# Stepwise substitutions in a nanobody against a Mucoromycota mitogen-activated protein kinase

The target was a mitogen-activated protein kinase from Mucoromycota, possibly a single domain of it.

Target sequence: MSSMSVQDAVETLSFPYYDQGLKAVAISDRDGVTLVKCLSSTASPSILEQVLPTTFAVANAQASKLGLKKNKSIVSIFGLHQVVQLDQSPLIITMVANAHANTGALLDLGNALKEITQVIVNAMQKQQAGNGGVV

Starting nanobody, numbered sequentially along the chain: QVQLVESGGGLVQAGGSLRLSCAASGFIFGILAVHWYRQAPGKEREWVAAINLITGPTHYADSVKGRFTISRDNAKNTVYLQMNSLKPEDTAVYYCNVLSTDEAGIFNTYWGQGTQVTVSS

Modelled complex:
């Protein structure tokens, strides 16, 4: 048994999907601060830059006005890429893949990544609770 | 300390089948995924298959797709690798790898000692 980083854990769950067109995975906050970033060997490092987390936060807020309660995910399909983003408040899971990648497989990976993301959220809340009374 | 134990390896003729097992000697909290790797003599360890134990999907390297199946027996807390239509190039030591998280939010990886698979032509 040996410990591993959150970065390595996300990579371990994600790398089997690279053959299915996955290029990048990120976990970030709503302000675009990246906590975890994994890239396939063929992906440009810039593919996950600033556009995706803040854009999702705004878009998801608008989608949640549809009267069906809070929106959970957004899939955006472009000419060469698709972007699958999941809300894991206060964090956002972002996946970038080839446009023709199986969207269902990406949503499945996203749901699995929620378990890792929840560990991060719980650790953040534990840190805040431990610091809440500190002056 | 919990140990992973692979079993089910052996000598088999080309075209034959084997089923490998991966079991833990004790409780592992928060299992996220199980991977199988293999290492042939003089080669780098290579990934073979994975099962996501959160949502259930399975994944395979191109070299084994359609021949190998990874599965889980929840009752026995055991993961299997069913290997069909075996080829001499499948000869290797096979390792299971477990990714888990503990209650403190630390991620852990566990490796077994491996089980030898030999496929004769």
């Amino acid at each position: 048994m040996s410990s591993m980083s959150v970065q390595d854990a996300v990579e371990t769950l994600s790398f089997p999907y690279y053959d299915q067109g996955l290029k990048a995975v990120a976990i970030s906050d709503r302000d675009g601060v990246t906590l975890v970033k994994c890239l396939s060997s063929t992906a440009s490092p810039s593919i996950l830059e600033q556009v995706l987390p803040t854009t999702f936060a705004v878009a998801n807020a608008q989608a949640s006005k549809l009267g069906l309660k809070k929106n959970k995910s957004i899939v955006s399909i472009f000419g060469l890429h698709q972007v699958v983003q999941l809300d894991q408040s206060p964090l956002i899971i972002t996946m970038v893949a080839n446009a023709h990648a199986n969207t269902g497989a990406l949503l499945d990976l996203g749901n699995a990544l929620k378990e890792i993301t929840q560990v991060i959220v719980n650790a953040m809340q534990k840190q805040q609770a431990g610091n809440g009374g500190v002056v | 300390q919990v140990q992973l134990v692979e079993s089910g390896g052996g000598l088999v003729q080309a075209g034959g089948s084997l089923r490998l097992s991966c079991a833990a000697s004790g409780f592992i909290f928060g299992i996220l995924a199980v991977h199988w790797y293999r290492q042939a003599p003089g080669k780098e360890r290579e990934w073979v298959a994975a099962i996501n134990l959160i949502t259930g999907p399975t994944h395979y390297a191109d070299s084994v797709k359609g021949r190998f199946t990874i599965s889980r027996d929840n009752a026995k807390n055991t993961v299997y690798l069913q290997m069909n239509s075996l080829k001499p190039e499948d000869t290797a030591v096979y390792y299971c790898n477990v990714l888990s998280t503990d209650e403190a939010g630390i991620f852990n990886t566990y490796w077994g000692q491996g089980t030898q698979v030999t496929v004769s032509s």

All structures and effects on binding were computed, not measured.

## Step 1: p.Gly105Met and p.Phe107Trp

Together, p.Gly105Met and p.Phe107Trp in CDR3 gave a far poorer predicted binder than the starting design, which remained the reference. Phe107 had packed against target Met4, Val6, Ala9, Ile116 and Val119 and formed a backbone hydrogen bond with Met4, while Gly105 only grazed Val119. The variant could not be placed confidently on the target. Tryptophan may have overfilled this hydrophobic site, but neither substitution was tested alone.

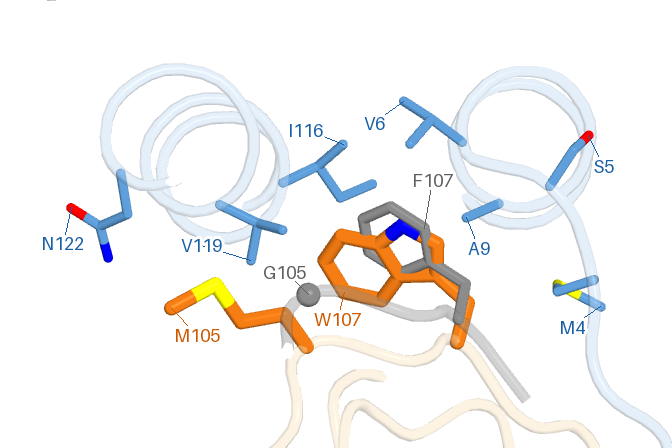
The p.Phe107Trp and p.Gly105Met sites (old side chains gray, new orange) with target Met4, Val6, Ala9, Ile116 and Val119 (blue). Here and below, any dashes link polar atoms that lie close in one sampled model; the text follows the consensus of the predictions, so the two can differ.

## Step 2: p.Ala50Asn

The calculation strongly disfavored p.Ala50Asn in CDR2. Alanine had lightly touched target Pro16, and no reliable complex emerged with asparagine. A larger, polar amide may have lacked both room and hydrogen-bond partners beside the proline ring.

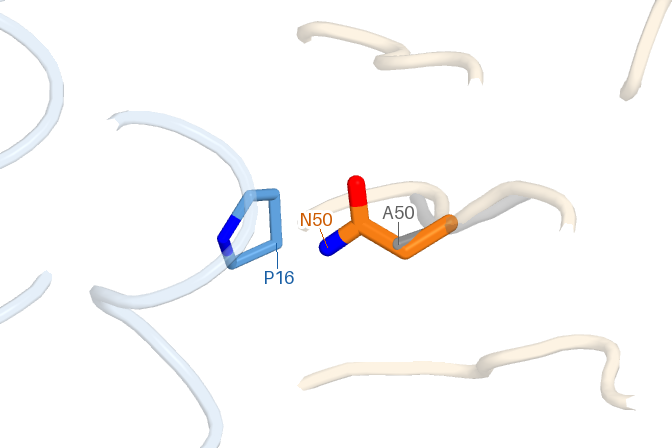
The p.Ala50Asn site beside target Pro16.

## Step 3: p.Ala33Val

In CDR1, p.Ala33Val produced a much poorer predicted binder. Ala33 had just reached target Leu13, whereas the valine variant had no dependable binding mode. Although valine is hydrophobic like leucine, its branched side chain may have been too wide here.

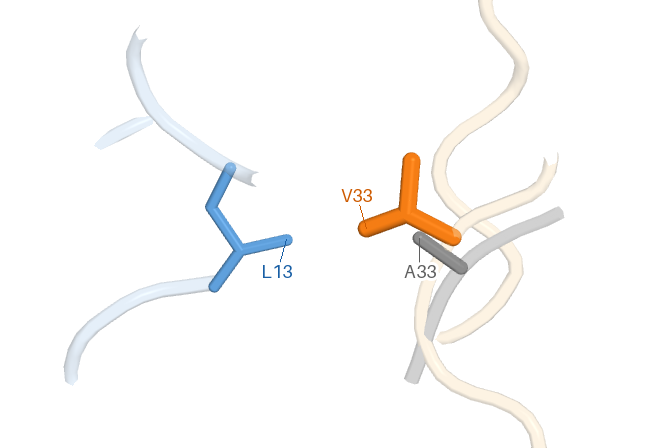
The p.Ala33Val site beside target Leu13.

## Step 4: p.Pro57Leu

The CDR2 substitution p.Pro57Leu was heavily disfavored by the calculation. Proline had rested against target Asp108, and with leucine the nanobody's placement became uncertain. Proline restricts the backbone, so replacing it may have loosened the loop, besides bringing a bulkier nonpolar group toward a charge.

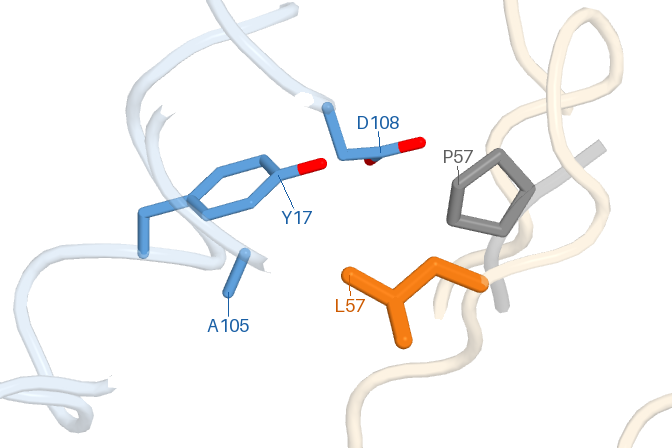
The p.Pro57Leu site with target Tyr17, Ala105 and Asp108.

## Step 5: p.Thr55Tyr and p.Tyr110Leu

Combining p.Thr55Tyr in CDR2 with p.Tyr110Leu in CDR3 yielded a far poorer predicted binder. Thr55 had hydrogen-bonded to target Asp108 and packed against Asn111, while Tyr110 lay against target Met1. No trustworthy arrangement was found afterward. A large ring may not have fitted in threonine's place, though either change could have been responsible.

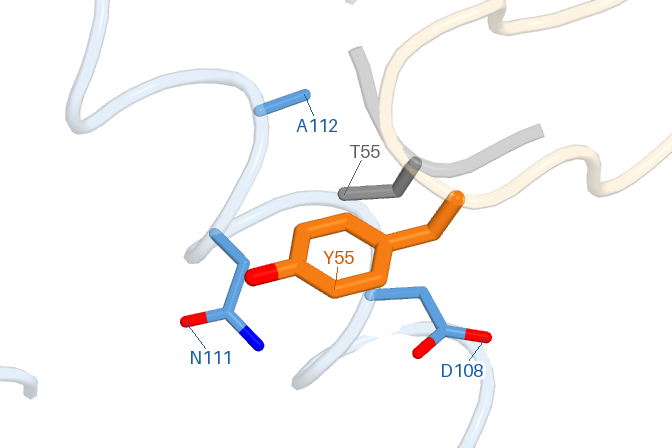
The p.Thr55Tyr site with target Asp108, Asn111 and Ala112.

## Step 6: p.Asn108Val

Predicted binding was essentially unchanged by p.Asn108Val in CDR3, so the starting design remained the reference. Asparagine and valine both packed against target Met1, suggesting that this contact did not require a polar side chain.

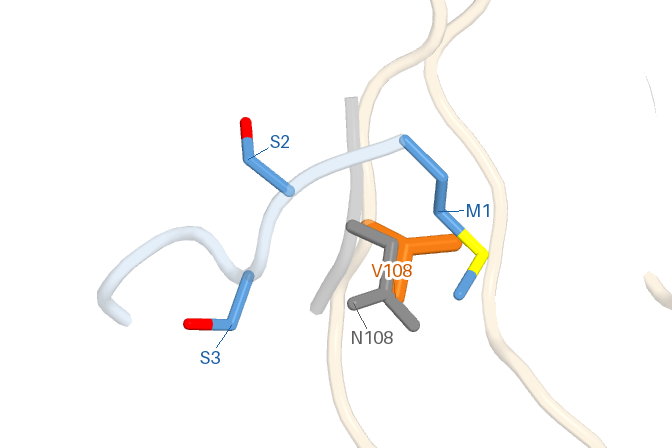
The p.Asn108Val site with target Met1, Ser2 and Ser3.

## Step 7: p.His59Val

The calculation favored p.His59Val in CDR2, and this variant became the reference. Histidine had packed against target Pro16 and Tyr17 and hydrogen-bonded to Tyr17 and Gln20. Valine kept the packing without the hydrogen bonds, and the nanobody's framework Tyr37 gained contact with target Phe15. A compact nonpolar residue may have let this helix settle against the nanobody, offsetting the lost polar contacts.

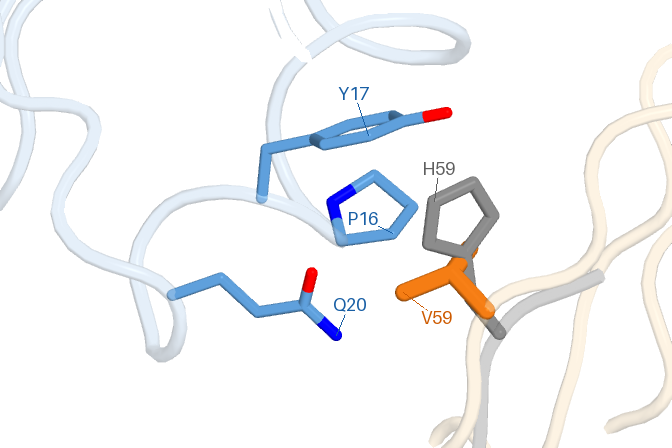
The p.His59Val site with target Pro16, Tyr17 and Gln20.

## Step 8: p.Thr101Val

With p.Thr101Val in CDR3, the nanobody was a better predicted binder, and the substitution was carried forward. Both residues only brushed target Val119, so the contacts did not explain the gain. Exchanging a hydroxyl for a methyl group may simply have suited the nonpolar neighbor.

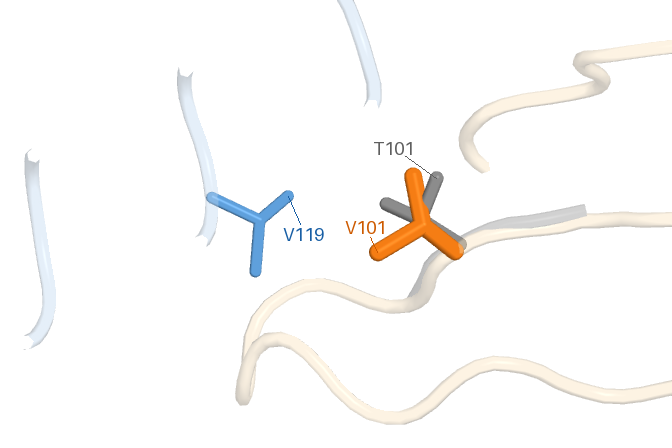
The p.Thr101Val site beside target Val119.

## Step 9: p.Val59Thr and p.Phe107Leu

The pair p.Val59Thr and p.Phe107Leu was strongly disfavored by the calculation and was dropped. Val59 had contacted target Pro16 and Tyr17, and Phe107 had occupied the hydrophobic site around target Val6 and Ile116. The new complex was too uncertain to interpret. Leucine may have underfilled that site, or threonine's hydroxyl may have disturbed nonpolar packing.

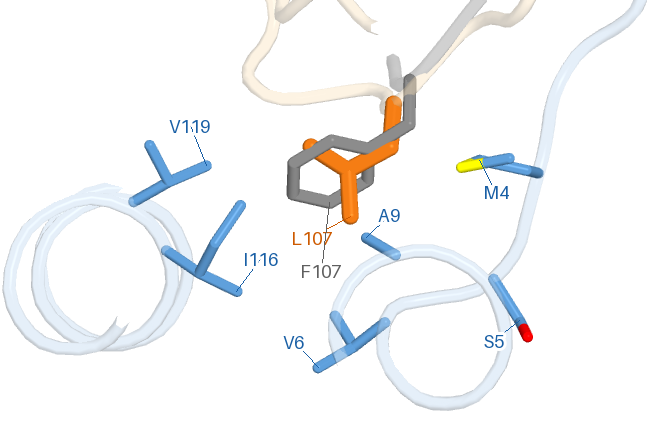
The p.Phe107Leu site with target Met4, Val6, Ala9, Ile116 and Val119.

## Step 10: p.Gly30Lys and p.Thr109Ser

Introducing p.Gly30Lys in CDR1 and p.Thr109Ser in CDR3 gave a better predicted binder, which became the reference. Gly30 had made no consistent contact, whereas lysine formed a salt bridge with target Glu115. Ser109 retained the backbone pairing with target Ser2 but lost threonine's other hydrogen bonds to that residue and its packing against Met4. Nanobody His35 also gained contact with target Pro16. The charge pair was a plausible source of the gain, but its effect was not isolated.

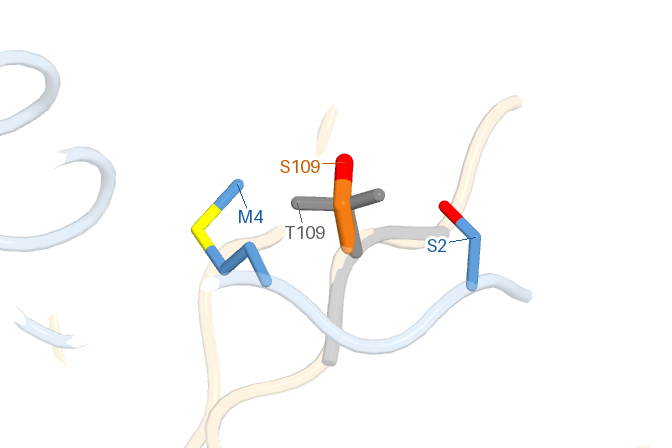
The p.Thr109Ser site with target Ser2 and Met4.

## Step 11: p.Leu32Phe

In CDR1, p.Leu32Phe was disfavored by the calculation. Leucine had packed against target Glu115, while phenylalanine only skimmed Ile116. Nanobody His35 lost its hydrogen bond to the target's Thr12 backbone and its contact with Pro16, and nanobody Ile54 left target Ala112. The larger ring may have nudged neighboring contacts out of alignment.

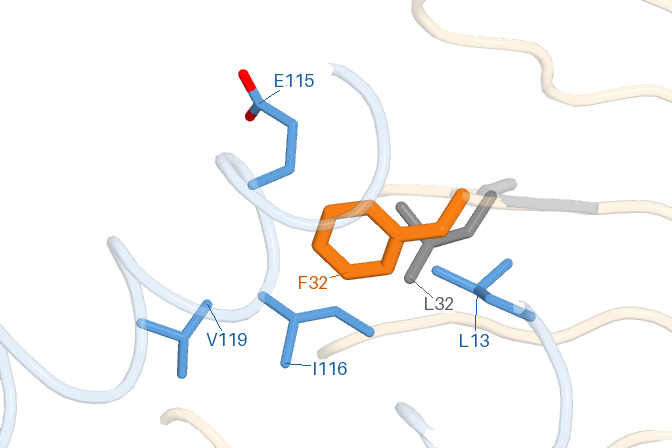
The p.Leu32Phe site with target Leu13, Glu115, Ile116 and Val119.

## Step 12: p.Leu32Phe and p.Ile106Thr

Pairing p.Leu32Phe with p.Ile106Thr in CDR3 also made a poorer predicted binder. Position 106 scarcely reached target Ser3 with either side chain. Phe32 traded leucine's packing for glancing contacts with target Leu13, Glu115 and Ile116, and nanobody His35 and Ile54 again lost target Pro16 and Ala112, respectively. Given step 11, phenylalanine was the likelier cause.

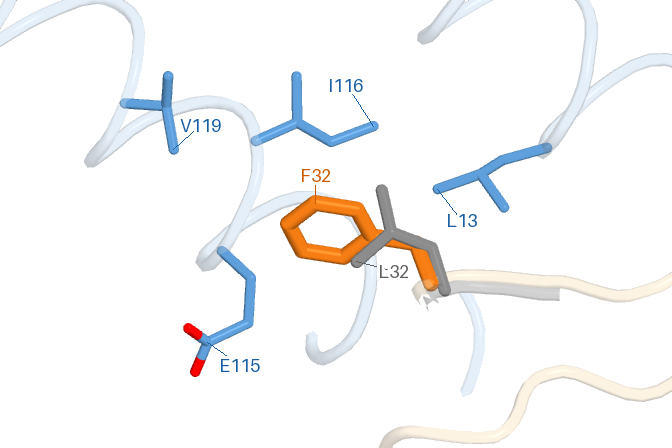
The p.Leu32Phe site among target Leu13, Glu115, Ile116 and Val119.

## Step 13: p.Ala33Ser

The calculation was indifferent to p.Ala33Ser, and the reference kept alanine. Serine preserved the light contact with target Leu13 and also brushed Thr12. Alongside the valine result, this suggested that size mattered more than polarity at nanobody position 33.

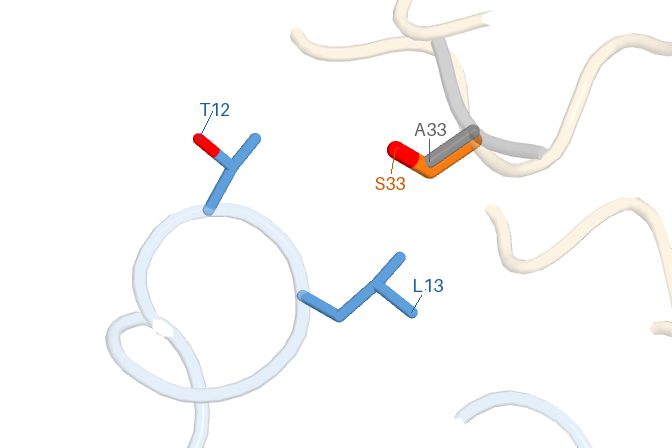
The p.Ala33Ser site with target Thr12 and Leu13.

## Step 14: p.Val59Trp

The p.Val59Trp variant was a poorer predicted binder than the reference, in which Val59 by then packed against target Pro16 and Gln20. Tryptophan added packing and a hydrogen bond with target Tyr17, and nanobody Thr55 reached target Ala112, but framework Tyr37 lost target Phe15. Accommodating the bulky ring may have cost more than the added contacts returned.

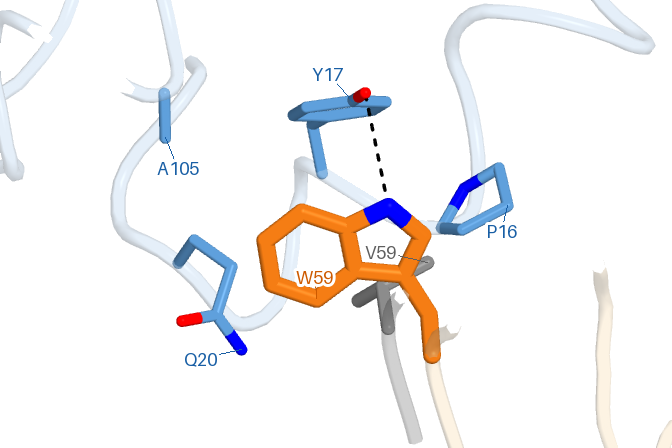
The p.Val59Trp site with target Pro16, Tyr17, Gln20 and Ala105.

## Step 15: p.Leu53Met and p.Val59His

In CDR2, p.Leu53Met with p.Val59His left predicted binding about level, and neither was kept. Position 53 had no stable target contact either way. His59 packed against target Pro16 and Tyr17 and replaced valine's packing on Gln20 with a hydrogen bond. Nanobody Ala50, Asn52 and Thr55 gained contacts with target Pro16, Tyr17 and Asp108, respectively, while nanobody Tyr37 and Leu99 lost target Phe15 and Leu13. These shifts may have balanced out, so valine's earlier advantage over histidine possibly depended on the surrounding sequence.

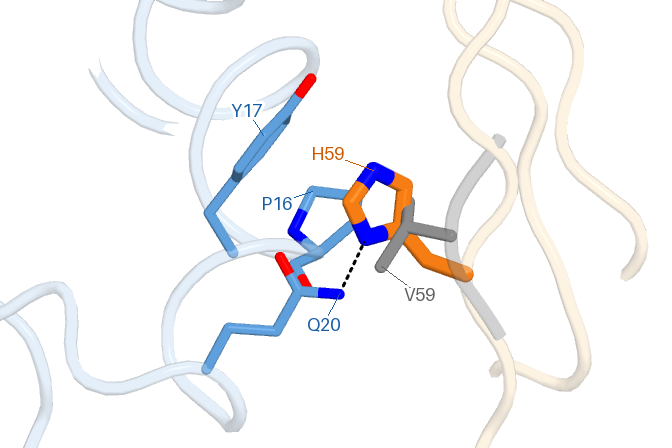
The p.Val59His site with target Pro16, Tyr17 and Gln20.

## Step 16: p.Leu32Phe and p.Pro57Ala

Together, p.Leu32Phe and p.Pro57Ala were disfavored by the calculation. Phe32 packed against target Leu13 and Ile116 instead of Glu115, and Ala57 preserved proline's contact with target Asp108. Nanobody His35 lost target Pro16, and nanobody Leu99 lost target Ala9 and Leu13. Phenylalanine again appeared to disturb its neighbors, although alanine's contribution was unresolved.

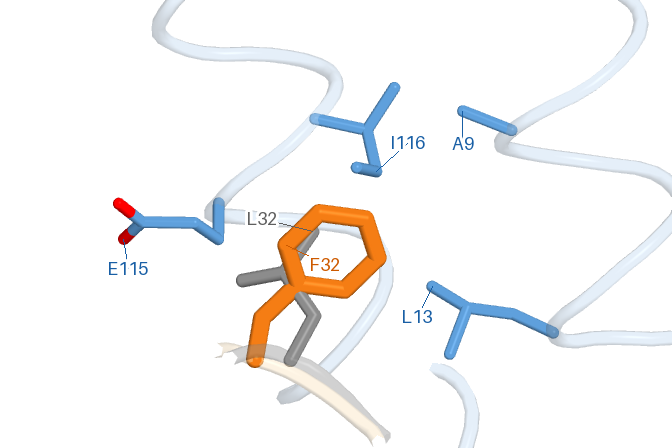
The p.Leu32Phe site with target Ala9, Leu13, Glu115 and Ile116.

## The resulting design

The best design was the reference from step 10, carrying p.Gly30Lys, p.His59Val, p.Thr101Val and p.Thr109Ser. It was a far better predicted binder than the starting nanobody, with a confidently modelled interface.

Final sequence: QVQLVESGGGLVQAGGSLRLSCAASGFIFKILAVHWYRQAPGKEREWVAAINLITGPTVYADSVKGRFTISRDNAKNTVYLQMNSLKPEDTAVYYCNVLSVDEAGIFNSYWGQGTQVTVSS

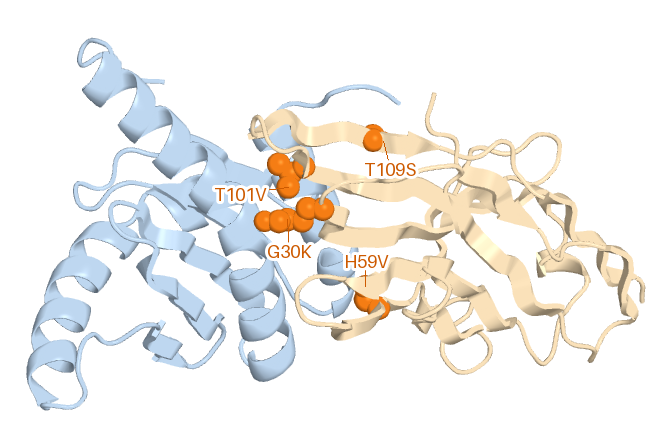
The whole final complex, with the target pale blue, the nanobody pale orange and the substituted side chains as orange spheres.

## What the predictions favored for this target

The modelled interface rested on hydrophobic packing. Nanobody Leu99 and Phe107 covered the patch spanning target Met4, Ala9, Leu13, Ile116 and Val119, while nanobody His35, Tyr37 and Trp47 gathered around target Phe15. Nanobody Leu32, Ile54 and Pro57 lined the target helix bearing Asp108 and Glu115. Hydrogen bonds joined nanobody His35 to the target's Thr12 backbone, and the CDR3 backbone to target Ser2 and Met4.

Within the nanobody, the predictions favored compact nonpolar valine at 101 and at 59, where histidine was comparable in one combination. They also favored a positive Lys30 facing target Glu115, tested only alongside Ser109. Serine at 33 and valine at 108 were tolerated.

Added bulk was the main thing to avoid: phenylalanine at 32, valine at 33, asparagine at 50, leucine at 57 and tryptophan at 59 all weakened predicted binding. The predictions also supported retaining Phe107, Gly105, Thr55 and Tyr110, though that evidence came only from paired substitutions.